The surface in question on the DUF3194 domain-containing protein from Vulcanisaeta is made up of a β-strand, its flanking loops and the helical face beside it. It mixes hydrophobic side chains with several acidic ones. The binder is a 64-residue minibinder.

Target sequence: MSSSNEVLNEIVNVVAEEVYKYLMRKLPEKLLEDIVINVGFTDMNNYTLEISIDVMTNPLLKGLDDIINDAVEFGFKIADYLMDKFRRGELVGLSTGEIERIAEEYTKSLRNDT

Starting binder sequence: QRRRREREVFLSEDGRRLVDRVTEVEEVEVEDEDGETRTLLRKRLVAPWTPLTPEEAAAVRAAQ

Computed backbone of the complex, before any changes:
Amino acid sequence: MSSSNEVLNEIVNVVAEEVYKYLMRKLPEKLLEDIVINVGFTDMNNYTLEISIDVMTNPLLKGLDDIINDAVEFGFKIADYLMDKFRRGELVGLSTGEIERIAEEYTKSLRNDT
Amino acid sequence: QRRRREREVFLSEDGRRLVDRVTEVEEVEVEDEDGETRTLLRKRLVAPWTPLTPEEAAAVRAAQ
Repeated sequence: MSSSNEVLNEIVNVVAEEVYKYLMRKLPEKLLEDIVINVGFTDMNNYTLEISIDVMTNPLLKGLDDIINDAVEFGFKIADYLMDKFRRGELVGLSTGEIERIAEEYTKSLRNDT
Repeated sequence: QRRRREREVFLSEDGRRLVDRVTEVEEVEVEDEDGETRTLLRKRLVAPWTPLTPEEAAAVRAAQ
């Protein structure tokens, strides 16, 4: 049975995983090894969420900025969805696996829209 | 080392969150496995966003 803090931690993990998976679909495998993704709450009173992506890349690689910006926006859409459910009390008591499946269903709908 | 920083502040699509996106680009010299120096770009995006109360959201919309 998941507490509120456990749910919030799982939301962070899911957002980070989904951002990484987004980048996996868009970037060559070698570049993925040089990417660091961090997701976390920086203010628990307002539920301020921060997504940080750090990439080491060849200066000649084009289109990376757009891909990174899109990945962050993808992550925030997932975070918004899950936080709405959290605020409605719909996630407390679910297992981490159940929360992951809810997020995966939503992310599939996002891929069809983009 | 040259470093550039850009900041964008905007409302999310549903207008309920303020996004404050900072992008930094930095030229970095690194050594590869063979000891050769290469110049790479380090790109870091940090994107905190803050949920808004209805009052705050209305104020942001009115200012635009």

All structures and binding changes here come from a computational model that judges predicted interfaces, and none is measured. Each design makes one substitution in the binder that is the current lead. The first lead is the starting sequence, which the model cannot place on the target with confidence.

## Design 1: L40R

The L40R variant is examined for binding to the target, and the prediction is parity with the current lead. Binder Leu40, in the third strand, trades a hydrophobic side chain for a long, positive one. Neither version has a reliable placement, so there are no contacts to compare. Leu40 stays.

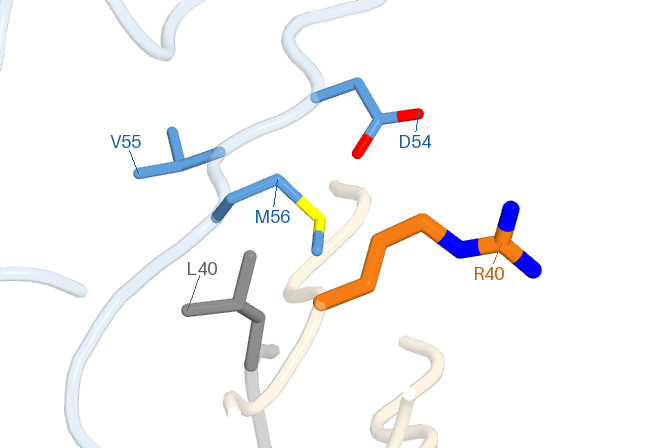
L40R near target Asp54, Val55 and Met56, with the earlier binder overlaid on the variant's pose, the old side chain gray, the new one orange and target residues blue. Each close-up shows one of several predicted models, with close polar atoms joined by dashes; only those that persist from model to model count as bonds in the text.

## Design 2: R42M

In the model, the R42M variant seems to bind the target less strongly than the current lead. Methionine keeps a flexible side chain at this third-strand position but removes the positive charge. The binding arrangement is uncertain both before and after, so contacts cannot explain the loss. Binder Arg42 is kept.

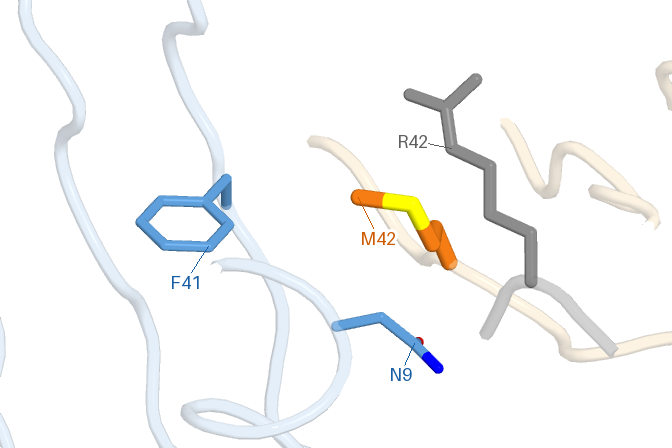
R42M with target Asn9 and Phe41, the earlier binder overlaid on the variant's pose.

## Design 3: K43E

As far as predicted binding goes, K43E is beneficial. With lysine at this third-strand position the binder has no settled placement, and with glutamate it takes up a defined one. Binder Glu43 makes a backbone hydrogen bond with target Val55, as paired β-strands do, and rests against target Leu64, Asp65 and Ile68 on the helix.

The contacts do not show why glutamate is preferred: the backbone bond needs no particular side chain, and the new negative charge lies close to that of target Asp65. The benefit may be indirect, through the way the binder presents its strand. K43E is carried forward.

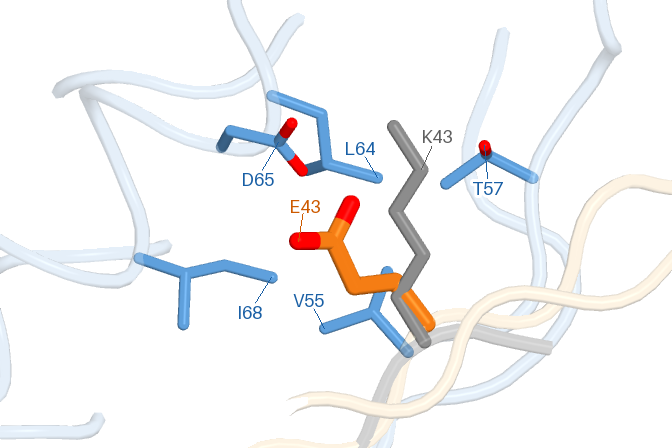
K43E with target Val55, Thr57, Leu64, Asp65 and Ile68.

## Design 4: Q1V

Relative to the current lead, Q1V is predicted to be strongly detrimental to binding. Binder Gln1 sits in the N-terminal loop and makes no lasting contact with the target, yet with valine there the model no longer places the binder reliably. No local interaction accounts for so large an effect. Gln1 stays.

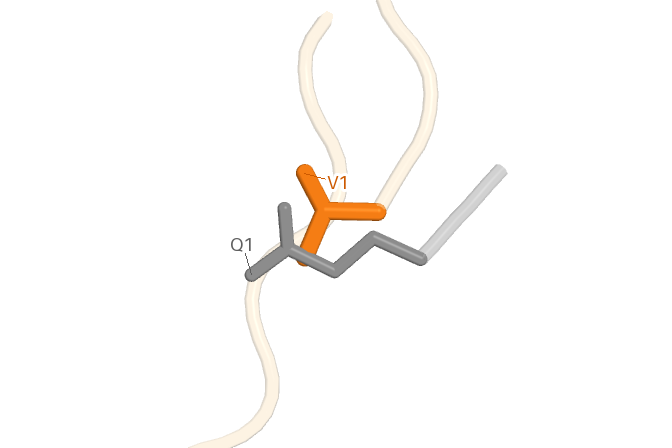
Q1V, with the variant overlaid on the earlier design's pose and no target residue near enough to draw.

## Design 5: R42Y

With R42Y, the modelled association with the target deteriorates sharply. In the current lead, binder Arg42 forms a salt bridge with target Asp54 and lies against target Met56. Arginine suits this pair, offering a charged tip to the acid and an aliphatic stem to the methionine. Tyrosine cannot form the salt bridge, and the variant has no dependable binding arrangement. It is set aside.

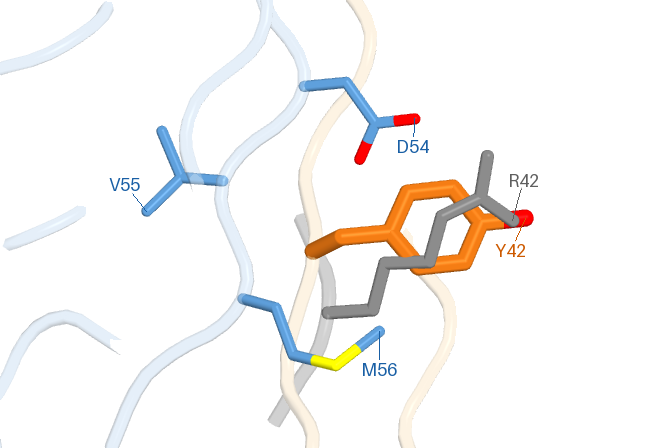
R42Y with target Asp54, Val55 and Met56, the variant overlaid on the earlier design's pose.

## Design 6: R42F

The computed interaction of the R42F variant loses a great deal of strength against the current lead. Phenylalanine could in principle cover target Met56, but it offers nothing polar to target Asp54, and the placement again becomes uncertain. Methionine, tyrosine and phenylalanine all remove the charge and all fare worse, which suggests that the charge matters, although the methionine result comes from a lead without defined contacts. Binder Arg42 stays.

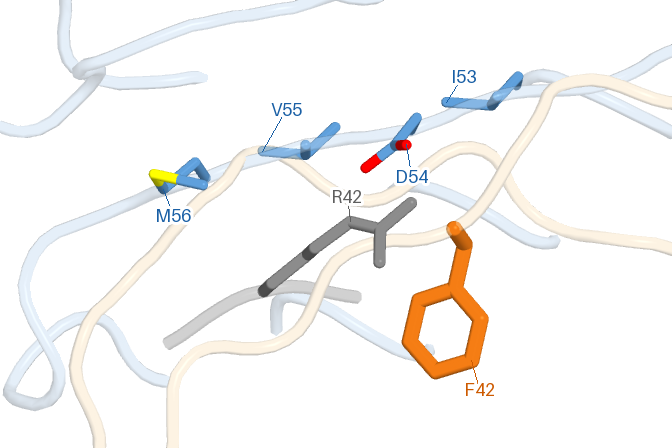
R42F with target Ile53, Asp54, Val55 and Met56, the variant overlaid on the earlier design's pose.

## Design 7: L45F

Binding is next computed for L45F, and the result is a loss relative to the current lead. Binder Leu45, in the third strand, makes a backbone hydrogen bond with target Ile53 and nestles against target Ile68 and Val72. Phenylalanine reaches the same helix residues, but its backbone pairs with target Ile51 instead.

Elsewhere, binder Trp49 gains contact with target Ala79, while binder Arg38 loses its salt bridge to target Glu33. Binder Leu40 also leaves that glutamate, and binder Glu43 leaves target Leu64. A plausible reading is that the larger ring shifts the strand pairing at the expense of one end of the interface. Leu45 is kept.

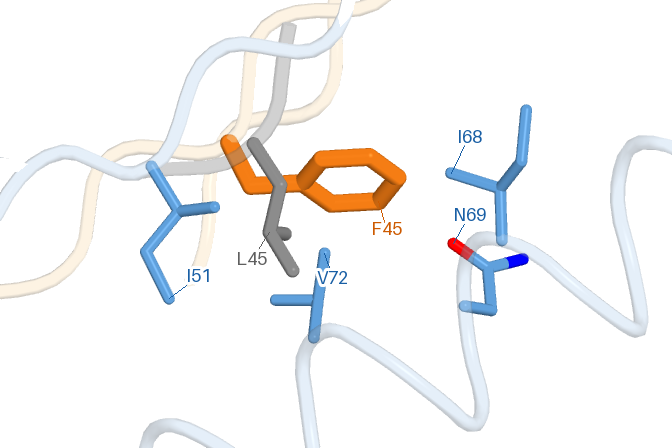
L45F with target Ile51, Ile68, Asn69 and Val72, the earlier binder overlaid on the variant's pose.

## Design 8: T50N

The prediction suggests that the T50N variant binds less strongly than the current lead. Binder Thr50, near the end of the third strand, only grazes target Thr48, but with asparagine the binder's position is no longer well defined. So light a contact explains little. Threonine's β-branched side chain favors an extended backbone, and that support may be what is lost. Thr50 stays.

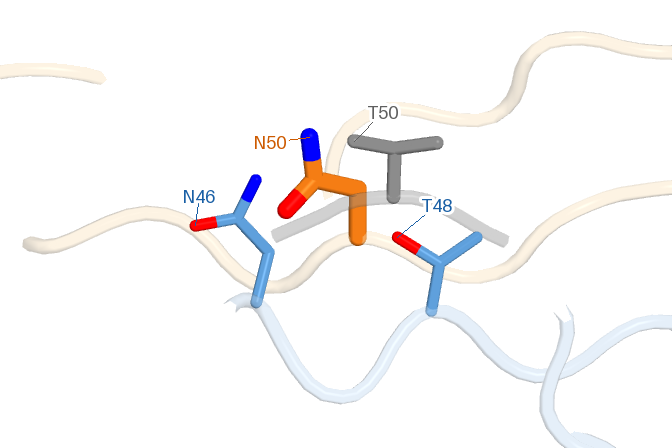
T50N with target Asn46 and Thr48.

## Design 9: A47L

For modelled binding to the target, A47L is detrimental. Binder Ala47 continues the third strand's backbone pairing, here with target Ile51, and sits against target Phe76. The leucine variant cannot be placed with confidence. Its bulky, branched hydrocarbon may fit poorly between the paired strands and the helix, even though the surroundings are hydrophobic. Ala47 is kept.

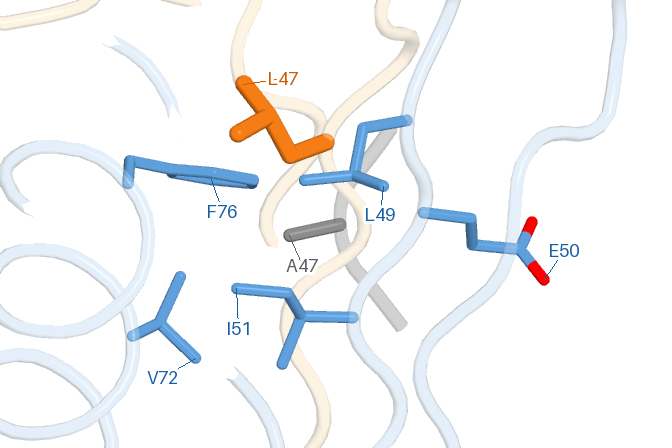
A47L with target Leu49, Glu50, Ile51, Val72 and Phe76, the variant overlaid on the earlier design's pose.

## Design 10: P48R

Relative to the current lead, P48R is expected to be highly beneficial for binding. Binder Pro48, in the third strand, only brushes target Thr48, Leu49 and Glu50. Arginine lies along target Thr48 and Glu50 and forms a salt bridge with the glutamate, while binder Pro51 gives up its contact with target Asn46.

Two effects probably combine. A positive side chain now meets an acid on the target strand, and removing proline, whose ring restricts the backbone, may let the binder strand take a more regular shape. This substitution cannot separate the two. P48R is carried forward, making the current lead K43E/P48R.

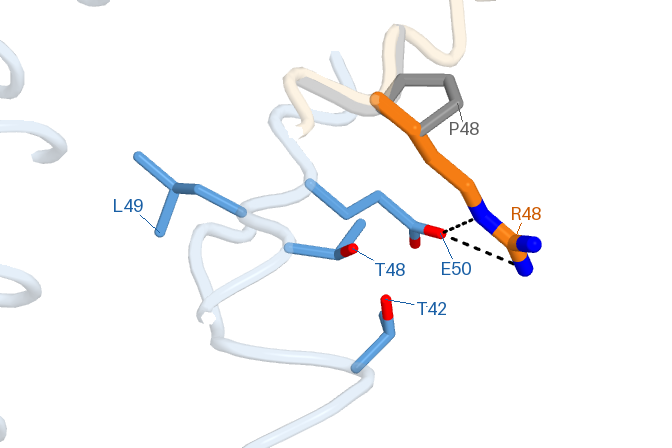
P48R with target Thr42, Thr48, Leu49 and Glu50.

## Design 11: W49K

With W49K, the predicted association with the target improves. Binder Trp49, in the third strand, contacts target Leu49, Phe76 and Asp80 and donates a hydrogen bond to the aspartate. Lysine gives up the packing against target Leu49 but keeps the backbone hydrogen bond to it. It still lies against target Phe76 and Asp80, and now forms a salt bridge with the latter.

Binder Leu45 also gains contact with target Asn69, and binder Asp14 no longer sits near the like charge of target Asp80. Lysine appears to suit this border between an aromatic ring and an acid, with its stem serving one and its tip the other. The current lead becomes K43E/P48R/W49K.

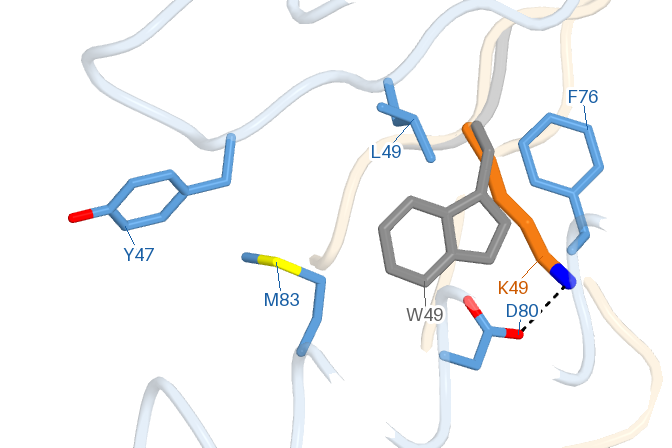
W49K with target Tyr47, Leu49, Phe76, Asp80 and Met83.

## Design 12: Q1V

On this background, the computed interaction of the Q1V variant keeps roughly the strength of the current lead. Neither glutamine nor valine at the binder's N-terminus holds a contact with the target. The contrast with design 4 may mean that the interface now tolerates distant changes better. Gln1 stays.

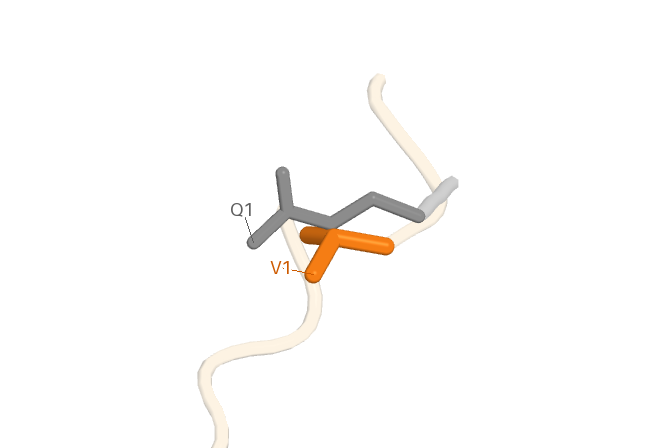
Q1V, with no target residue near enough to draw.

## Design 13: R44L

When binding is modelled for R44L, the result is parity with the current lead. Binder Arg44, in the third strand, leans on target Asp54 without forming a salt bridge, and leucine makes the same kind of contact. The charge therefore seems dispensable here, unlike that of binder Arg42 beside the same aspartate. The substitution is not adopted.

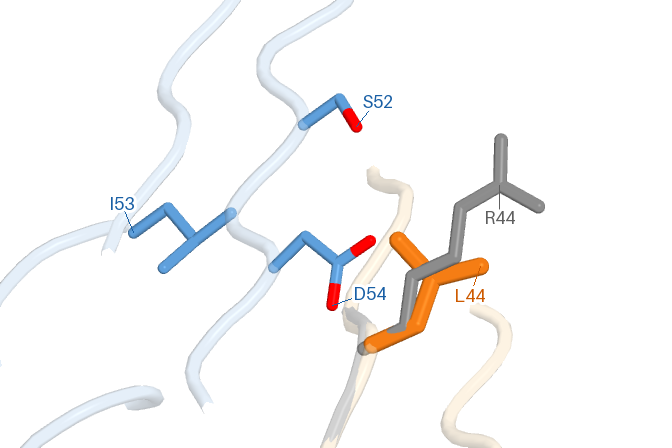
R44L with target Ser52, Ile53 and Asp54.

## Design 14: R17W

It seems from the model that the R17W variant binds less strongly than the current lead. Binder Arg17 reaches from the second strand to form salt bridges with target Asp80 and Asp84, though it also lies near the positive target Arg87. Tryptophan keeps only the packing against Asp80.

Binder Pro51 regains target Asn46, but binder Thr50 loses it, and binder Arg48 comes away from target Thr48. Losing the salt bridges probably costs more than relieving the repulsion returns. Arg17 is kept.

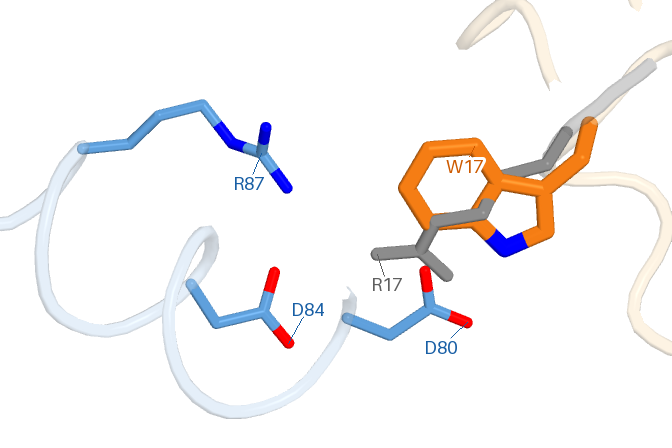
R17W with target Asp80, Asp84 and Arg87.

## Design 15: A47N

As far as computed binding goes, A47N is neutral. Asparagine preserves the alanine's backbone bond to target Ile51 and its contact with target Phe76, and also reaches target Val72. The position can thus hold more than a methyl group, despite the leucine result.

Binder Lys49 switches its salt bridge from target Asp80 to Glu73, and binder Arg17 loses both its packing against target Asp80 and its salt bridge to target Asp84. Gains and losses appear to cancel, and Ala47 stays.

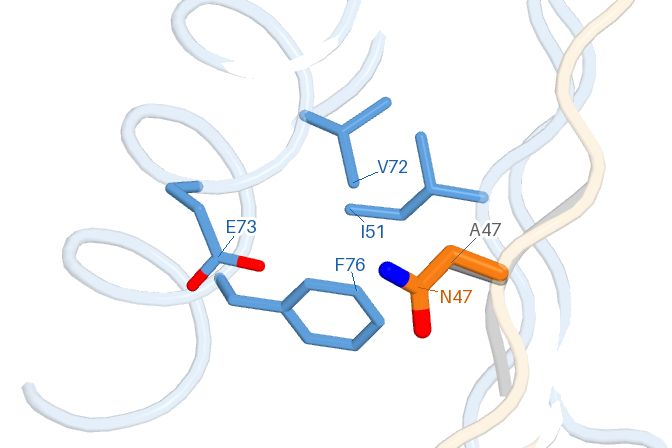
A47N with target Ile51, Val72, Glu73 and Phe76.

## Design 16: V46T

Relative to the current lead, V46T is predicted to be neutral for binding. Binder Val46, in the third strand, rests against target Glu50. Threonine has a similar shape and keeps that contact, while adding packing and a hydrogen bond to target Ser52.

As in design 15, binder Lys49 moves from target Asp80 to Glu73, and binder Arg17 loses its packing against target Asp80 and its bridge to Asp84. These changes may offset the new bond. Val46 stays.

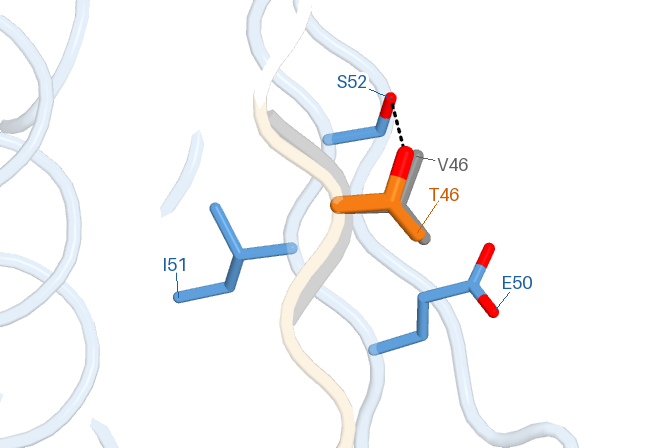
V46T with target Glu50, Ile51 and Ser52.

## The final design and what the target favors

The best design overall is K43E/P48R/W49K. It is predicted to bind far better than the starting design, and its interface is modelled with confidence.

Final binder sequence: QRRRREREVFLSEDGRRLVDRVTEVEEVEVEDEDGETRTLLRERLVARKTPLTPEEAAAVRAAQ

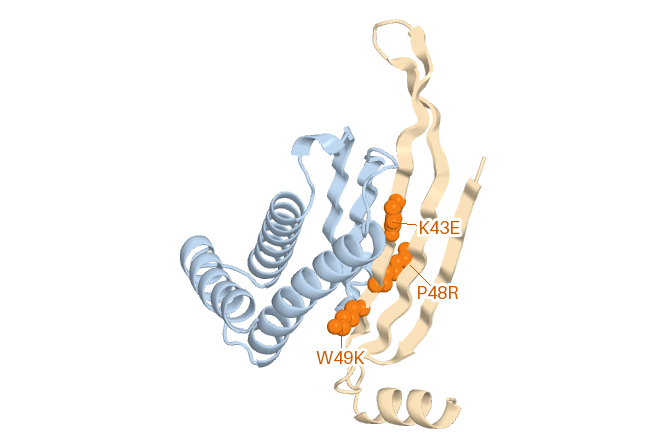
The whole final complex, with the target pale blue, the binder pale orange and side chains that differ from the start as orange spheres.

The predictions favor a binder that lays a strand along the target's own, with the backbone of binder positions 41, 43, 45, 47 and 49 bonded to target Thr57, Val55, Ile53, Ile51 and Leu49, respectively. Toward the helix they favor modest side chains: leucine at binder position 45 against target Ile68 and Val72, and alanine or asparagine at 47 against target Phe76. Glutamate is preferred to lysine at binder position 43, for reasons the contacts leave open.

Around this core, they favor positive side chains that reach the target's acids. Binder Arg42 pairs with target Asp54, binder Arg48 with target Glu50, binder Lys49 with target Asp80, and binder Arg17 with target Asp80 and Asp84. Binder Arg4 and Arg38 also bridge to target Asp65 and Glu33, respectively, though no substitution tests them. Binder position 44 accepts leucine and 46 accepts threonine, without predicted gain.

The predictions argue against proline at binder position 48, phenylalanine at 45, leucine at 47 and asparagine at 50, and against trading the salt-bridging arginines at 17 and 42 for aromatic or hydrophobic side chains.